Researcher: The target is a WYL domain-containing protein from Pseudomonas, possibly just one domain of it, and the binder is a nanobody. Both are numbered sequentially, with no antibody numbering scheme.

Target: MELIADVHPQIATLLRETPLSHQQDLSDLPSEDWKRLHAKVPLDRETLWWIFGLNDNIRVHAPQVWVDEIRQRLRSMQAFYLEACPA

Starting nanobody: QVQLVESGGGLVQPGGRLRLSCAASGFTFSLFILQWYRQSPGTERELVAAIAAFGGITDYGDSVKGRFTISRDNAKTTVYLEMNSLKPEDTATYYCSAFTPSGRYWGRGTQVTVSS

Co-folded model of the target and the binder:
Amino acid sequence: MELIADVHPQIATLLRETPLSHQQDLSDLPSEDWKRLHAKVPLDRETLWWIFGLNDNIRVHAPQVWVDEIRQRLRSMQAFYLEACPA
Amino acid sequence: QVQLVESGGGLVQPGGRLRLSCAASGFTFSLFILQWYRQSPGTERELVAAIAAFGGITDYGDSVKGRFTISRDNAKTTVYLEMNSLKPEDTATYYCSAFTPSGRYWGRGTQVTVSS
């Protein structure tokens, strides 16, 4: 499975030392110091939990199934802090 | 050369406490999920606790929630398991594990025996 994401510069530094796979690529993004990550990774719960642990230091673009899972988790979290406006 | 070396196991009475340590070397520690697994003879290895890369987010097996605490010290490259209110069913070999999407490393294990 191809992971496509943008990662914080500190994460990118660590990934150069310990790649996620042999097919890892880190490239520059226009107008920011985050890096575009491409890597072939397993599609499993442990890999997704690893992504969750990076929290706001990663922006996932693909695979779509993980983007959808992240969105669902964010909706659940948002509900904790957004209350319906009382009349 | 990757190494994960567990310590702190032993014999303890029910209701007792133990602290396991796992000293790690040979890899970028902060990038890895650190985990404790356990296995009793004749059973499958089961996840006890996990702590996310860089720390902060933890997860626990249902049977140990509220009794066990995982933590990590990235400066010392060490992960810990604090075990309280130990029960005979916690008797097992406890294994340290380190995971990224690129692979997993295992320690050799440390024995924990809870017996009256």

What is the site like?

Modeller: It is largely helical and hydrophobic. The target presents W49, W50 and L54, with L14 and L15 on another helix, T18 and L20 in a loop, V41 on a strand, and the polar E46 and T47. Every structure and change in binding here is computed, not measured.

Researcher: Binder T28, in CDR1, rests on target L14 and hydrogen-bonds to T18. What happens to affinity with T28→S?

Modeller: Predicted affinity holds steady. Serine keeps both contacts and adds a hydrogen bond to target E17, so threonine's methyl seems dispensable. The starting design remains the current lead.

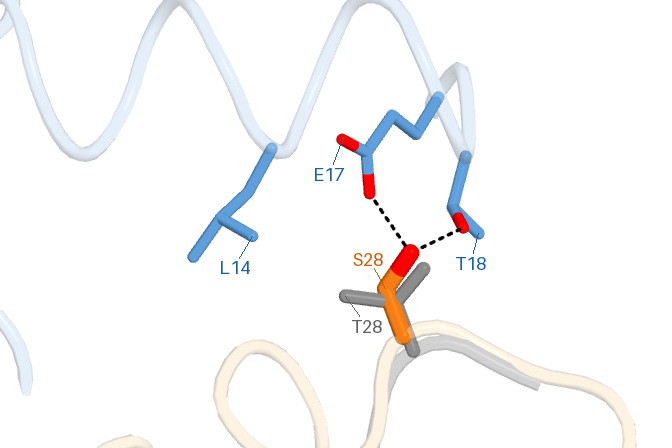
Binder T28→S by target L14, E17 and T18, with the old side chain gray, the new one orange and the target blue. Only one of the repeated predictions is pictured each time, with dashes for its possible hydrogen bonds; the text follows the consensus of the predictions, so the two can differ.

Researcher: Binder A52 in CDR2 touches target W49, and P101 in CDR3 sits among target L20, V41, T47 and W50. Would a mutant with A52→P and P101→K beat the current lead?

Modeller: Probably not; it is predicted to fall far short, and no reliable binding arrangement emerges. Proline could distort CDR2, or lysine could bring charge into a mostly nonpolar pocket, but this pair cannot separate the two.

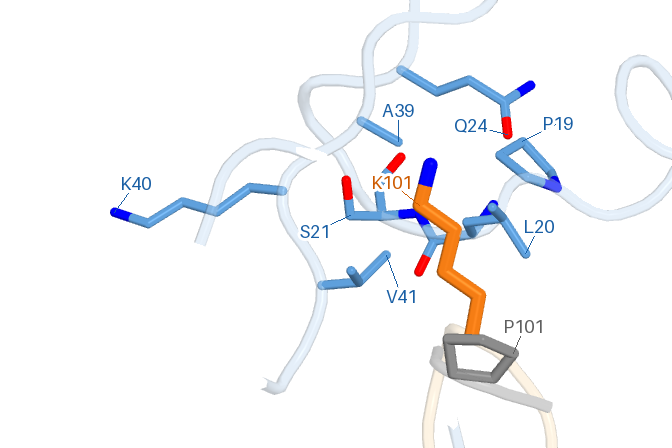
Binder P101→K, overlaid on the earlier design's pose, near target L20, S21 and V41.

Researcher: Binder S102, in CDR3, lies against target L20. Does S102→T favour or disfavour binding?

Modeller: It disfavours binding in the prediction, and the mutant cannot be placed with confidence. A branch so near the backbone may crowd the target's loop, though there are no dependable contacts to check that against.

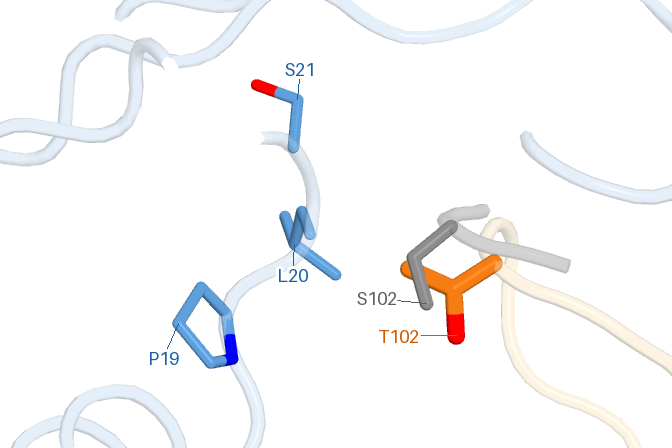
Binder S102→T beside target P19, L20 and S21.

Researcher: How does S102→Q, at that same contact with target L20, compare with the current lead?

Modeller: It is expected to bind about as well. Glutamine still touches L20, and their backbones now share a hydrogen bond. Length is apparently tolerable in a flexible, polar side chain, but serine stays.

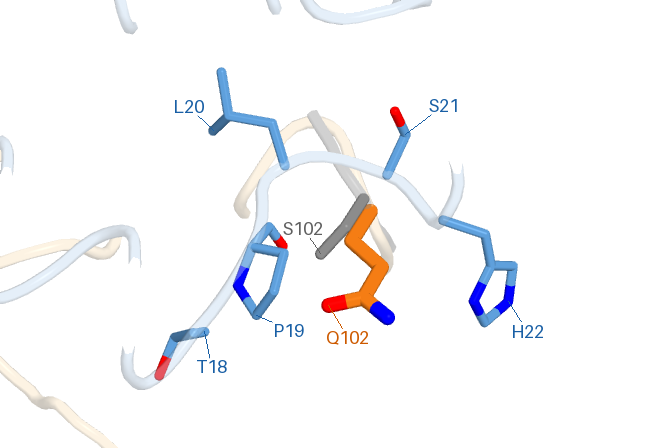
Binder S102→Q along the target stretch from T18 to H22.

Researcher: Binder I33, in CDR1, contacts both target tryptophans, W49 and W50. Is I33→L better, worse or the same?

Modeller: The same, as modelled. Leucine keeps W49 and lets go of W50. Similar hydrophobic bulk seems to suffice despite the different shape, and the current lead is unchanged.

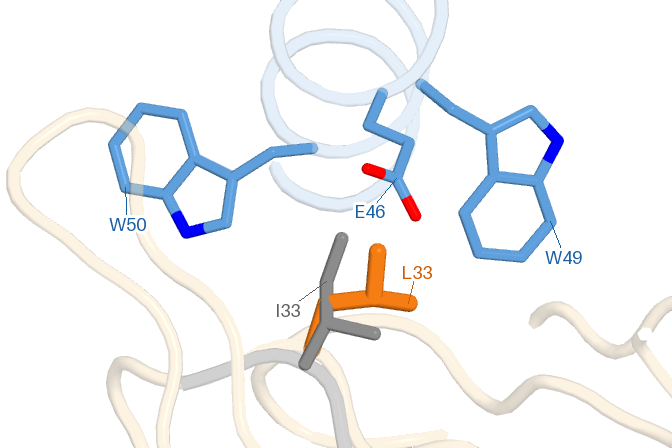
Binder I33→L with target E46, W49 and W50.

Researcher: Binder F54, in CDR2, lies across target I11, L14 and L54. What does F54→L do to affinity?

Modeller: Predicted affinity rises, and this mutant becomes the current lead. The leucine rests mainly on target I11, and binder F99 in CDR3 loses its contact with target T47. Reduced contact does not explain a gain; perhaps the smaller side chain lets the loop settle more easily.

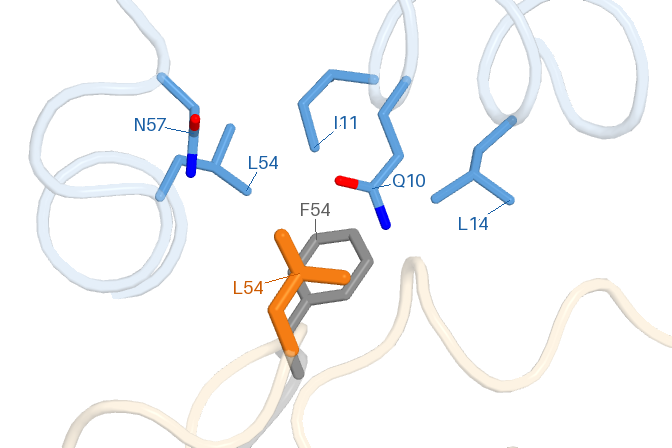
Binder F54→L among target I11, L14 and L54.

Researcher: Next door, binder A53 only grazes target W50 and L54. Would A53→Q beat the current lead?

Modeller: Probably not; they come out even in the prediction. Glutamine hydrogen-bonds to the backbone of target W50 and lies against W50, G53 and L54, while binder F99 regains target T47. Burying a polar amide may cost what these contacts earn. The current lead keeps alanine.

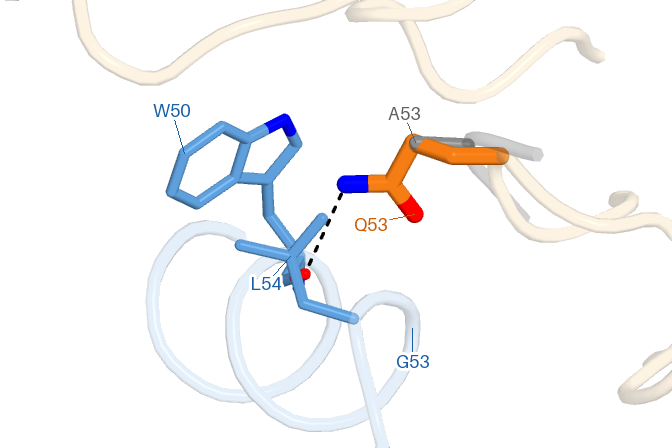
Binder A53→Q with target W50, G53 and L54.

Researcher: Back at binder I33, against target W49 and W50, how does I33→S affect binding?

Modeller: It strongly disfavours predicted binding, and no trustworthy complex forms. Since leucine is tolerated, I infer that serine offers too little nonpolar surface to cover the tryptophan rings.

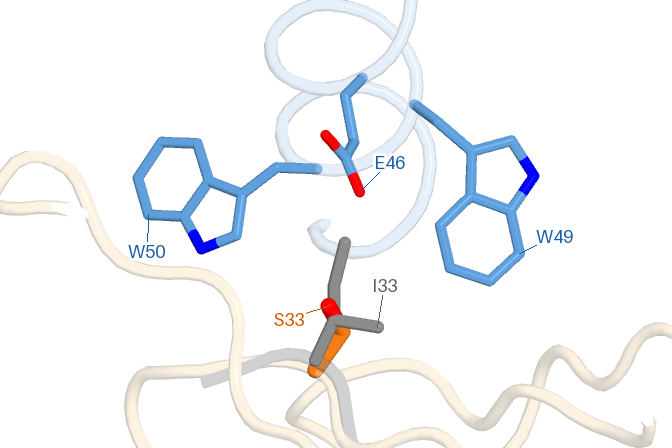
Binder I33→S, overlaid on the earlier design's pose, near target E46, W49 and W50.

Researcher: Binder L31 in CDR1 touches target L14, L15, T18 and W50, with a backbone hydrogen bond to W50. Binder D59 in CDR2 just brushes W49. How does a mutant with L31→F and D59→E bind?

Modeller: Much as the current lead does, by prediction. Phenylalanine keeps leucine's contacts, glutamate forms a salt bridge with target R45, and binder S102 hydrogen-bonds to the backbone of target P19. However, binder T28 loses target L14 and binder A52 loses target G53. Gains and losses may cancel, and neither edit is kept.

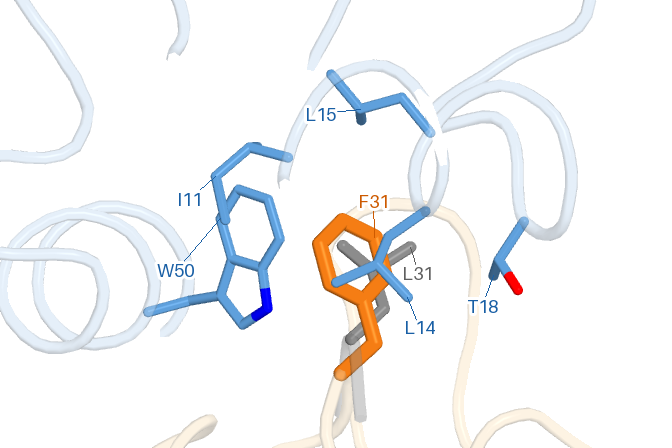
Binder L31→F among target L14, L15, T18 and W50.

Researcher: And L31→F alone, in that pocket of target L14, L15, T18 and W50: better, worse or the same?

Modeller: The same again in the model, so leucine stays. The pocket contacts persist, binder F99 picks up target T47, and binder T28 and A52 suffer the same losses. The ring seems to fit while nudging its neighbours. The comparison also suggests that the salt bridge from D59→E adds little.

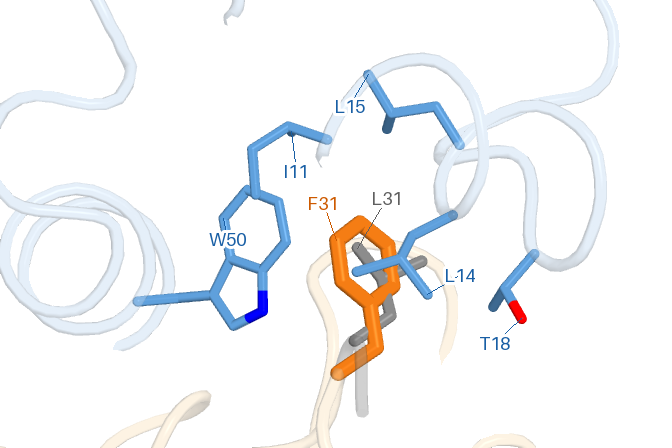
Binder L31→F alone, with target I11, L14, L15, T18 and W50.

Researcher: What happens to affinity when binder S102, beside target L20, takes the edit S102→L?

Modeller: Computed affinity falls. Leucine still touches L20, so the contacts offer no explanation. With serine and glutamine tolerated but threonine and leucine disfavoured, this position may prefer a polar side chain without branching near the backbone.

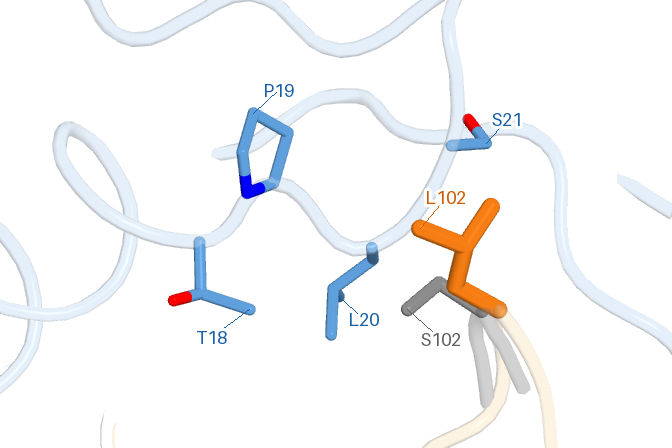
Binder S102→L beside target T18, P19, L20 and S21.

Researcher: Binder I33 touches target W49 and W50, and in the current lead A52 touches target W49 and G53. Would I33→S with A52→S come out ahead?

Modeller: Probably not; predicted binding is far weaker, with no credible placement on the target. I33→S alone does as much, so we learn only that A52→S does not rescue it.

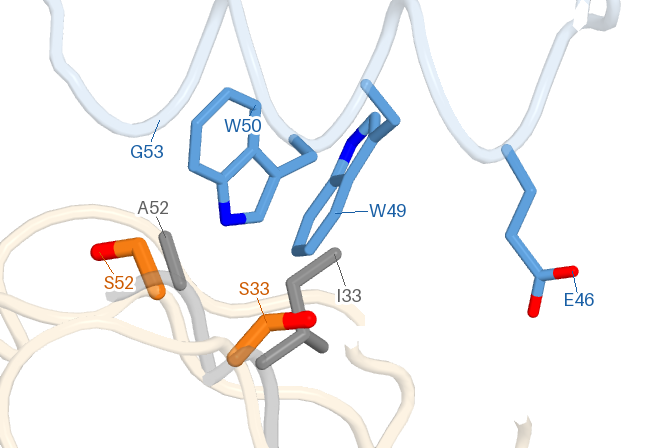
Binder I33→S and A52→S, overlaid on the earlier design's pose, near target W49, W50 and G53.

Researcher: Binder I57, in CDR2, leans on target W49. Does I57→M favour or disfavour binding?

Modeller: It favours binding in the prediction, and joins F54→L in the current lead. Methionine keeps W49 and extends to target F52 and G53. Its longer, flexible chain probably covers hydrophobic surface that isoleucine cannot reach, and its sulfur suits aromatic neighbours.

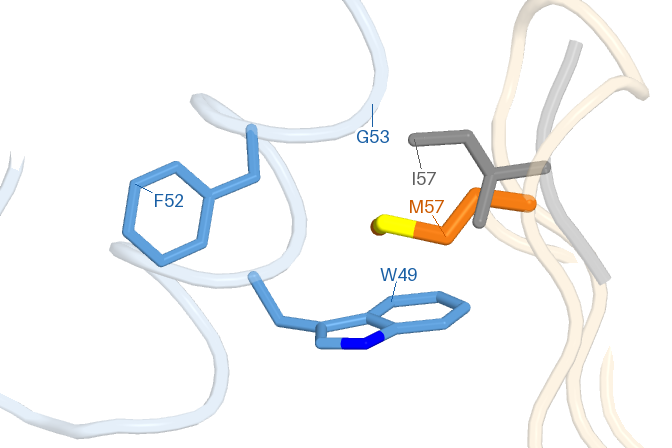
Binder I57→M with target W49, F52 and G53.

Researcher: Binder I33 still contacts target W49 and W50, and A53 now only skims target L54. How does a mutant with I33→T and A53→Q compare?

Modeller: It is predicted to bind more tightly, and both edits enter the current lead. Threonine holds both tryptophans, plausibly through the methyl that serine lacks. Glutamine hydrogen-bonds to the backbone of target W50 and touches G53 and L54. Binder F99 gains target T47 and W50, while binder Q35 loses its hydrogen bond to target E46 and CDR2 sheds a little other packing. A53→Q is neutral on an earlier lead and I33→T never appears alone, so the credit belongs to the pair.

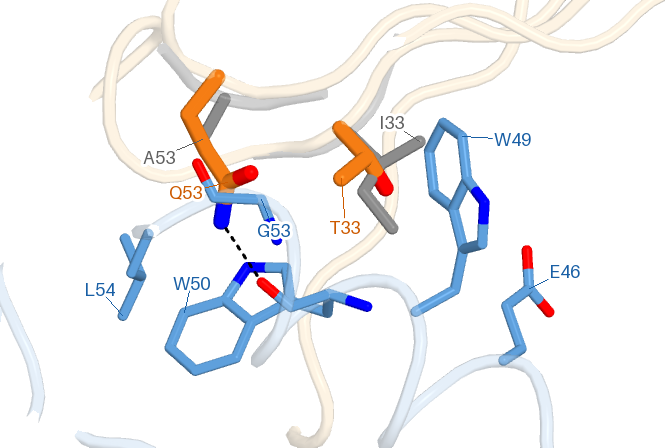
Binder I33→T and A53→Q with target E46, W49, W50, G53 and L54.

Researcher: Binder P101 nestles among target L20, V41, T47 and W50. Is P101→R better, worse or the same?

Modeller: Far worse, as computed. Arginine adds a salt bridge to target D44, a hydrogen bond to T47 and contact with P42, and binder T100 hydrogen-bonds to target W50. Yet position 101 no longer touches W50, and binder F99 loses T47. The polar gains apparently cannot replace proline's compact fit or its restraint on the loop.

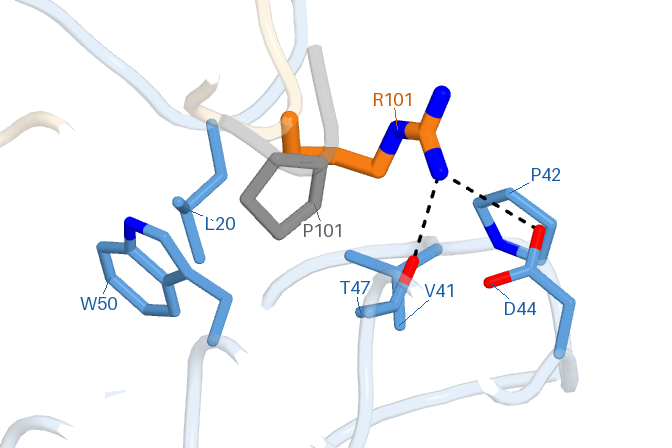
Binder P101→R with target L20, V41, P42, D44, T47 and W50.

Researcher: What happens to affinity with P101→L, at the same contacts with target L20, V41, T47 and W50?

Modeller: Predicted affinity falls sharply. Leucine touches all the same residues, and binder T100 and Q53 gain contacts with target W50, though binder L31 loses its packing there. Since a hydrophobic replacement also fares poorly, proline's shape and rigid backbone are probably what matter. Proline stays.

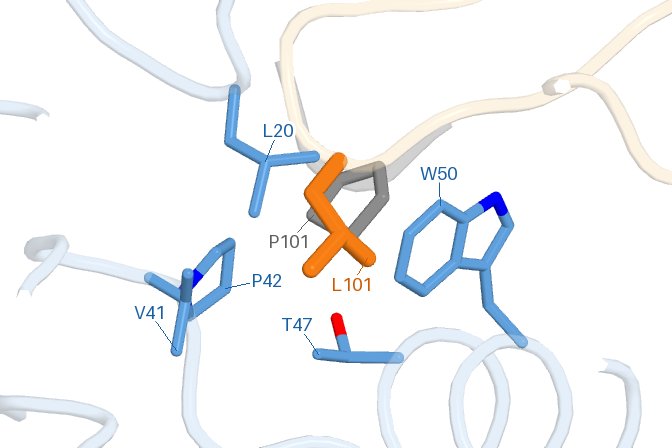
Binder P101→L with target L20, V41, P42, T47 and W50.

Researcher: Which design is best overall?

Modeller: The one carrying I33→T, A53→Q, F54→L and I57→M. It is predicted to bind far better than the start, with a confidently modelled interface.

Final nanobody: QVQLVESGGGLVQPGGRLRLSCAASGFTFSLFTLQWYRQSPGTERELVAAIAQLGGMTDYGDSVKGRFTISRDNAKTTVYLEMNSLKPEDTATYYCSAFTPSGRYWGRGTQVTVSS

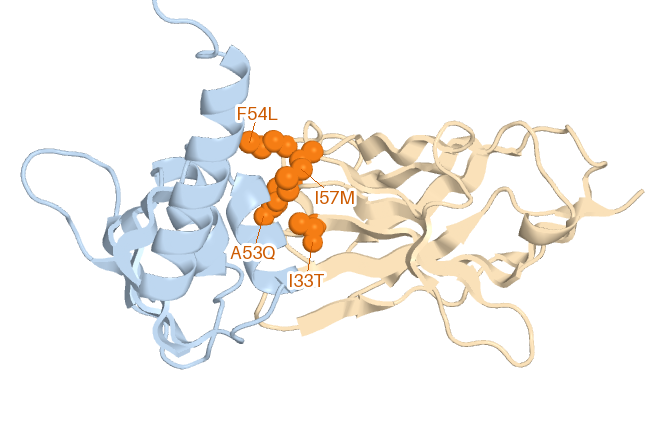
The whole final complex, with the target pale blue, the binder pale orange and side chains that differ from the start as orange spheres.

Researcher: What does this target want from a binder?

Modeller: The predictions favour close, largely nonpolar cover over target W49 and W50. On the binder, that means leucine or phenylalanine at 31, some nonpolar bulk at 33, and methionine at 57 reaching target F52. Threonine at 33 does well paired with glutamine at 53, and leucine is preferred to phenylalanine at 54. In CDR3, they favour proline at 101 and serine or glutamine at 102. Binder F99 against target E46, T47 and W50, and the salt bridge from binder R104 to target E46, also feature in the final interface, though no edit tests them.

The predictions argue against serine at 33, threonine or leucine at 102, and replacing P101. They also caution against chasing extra hydrogen bonds or salt bridges, which here often come with no gain in predicted binding.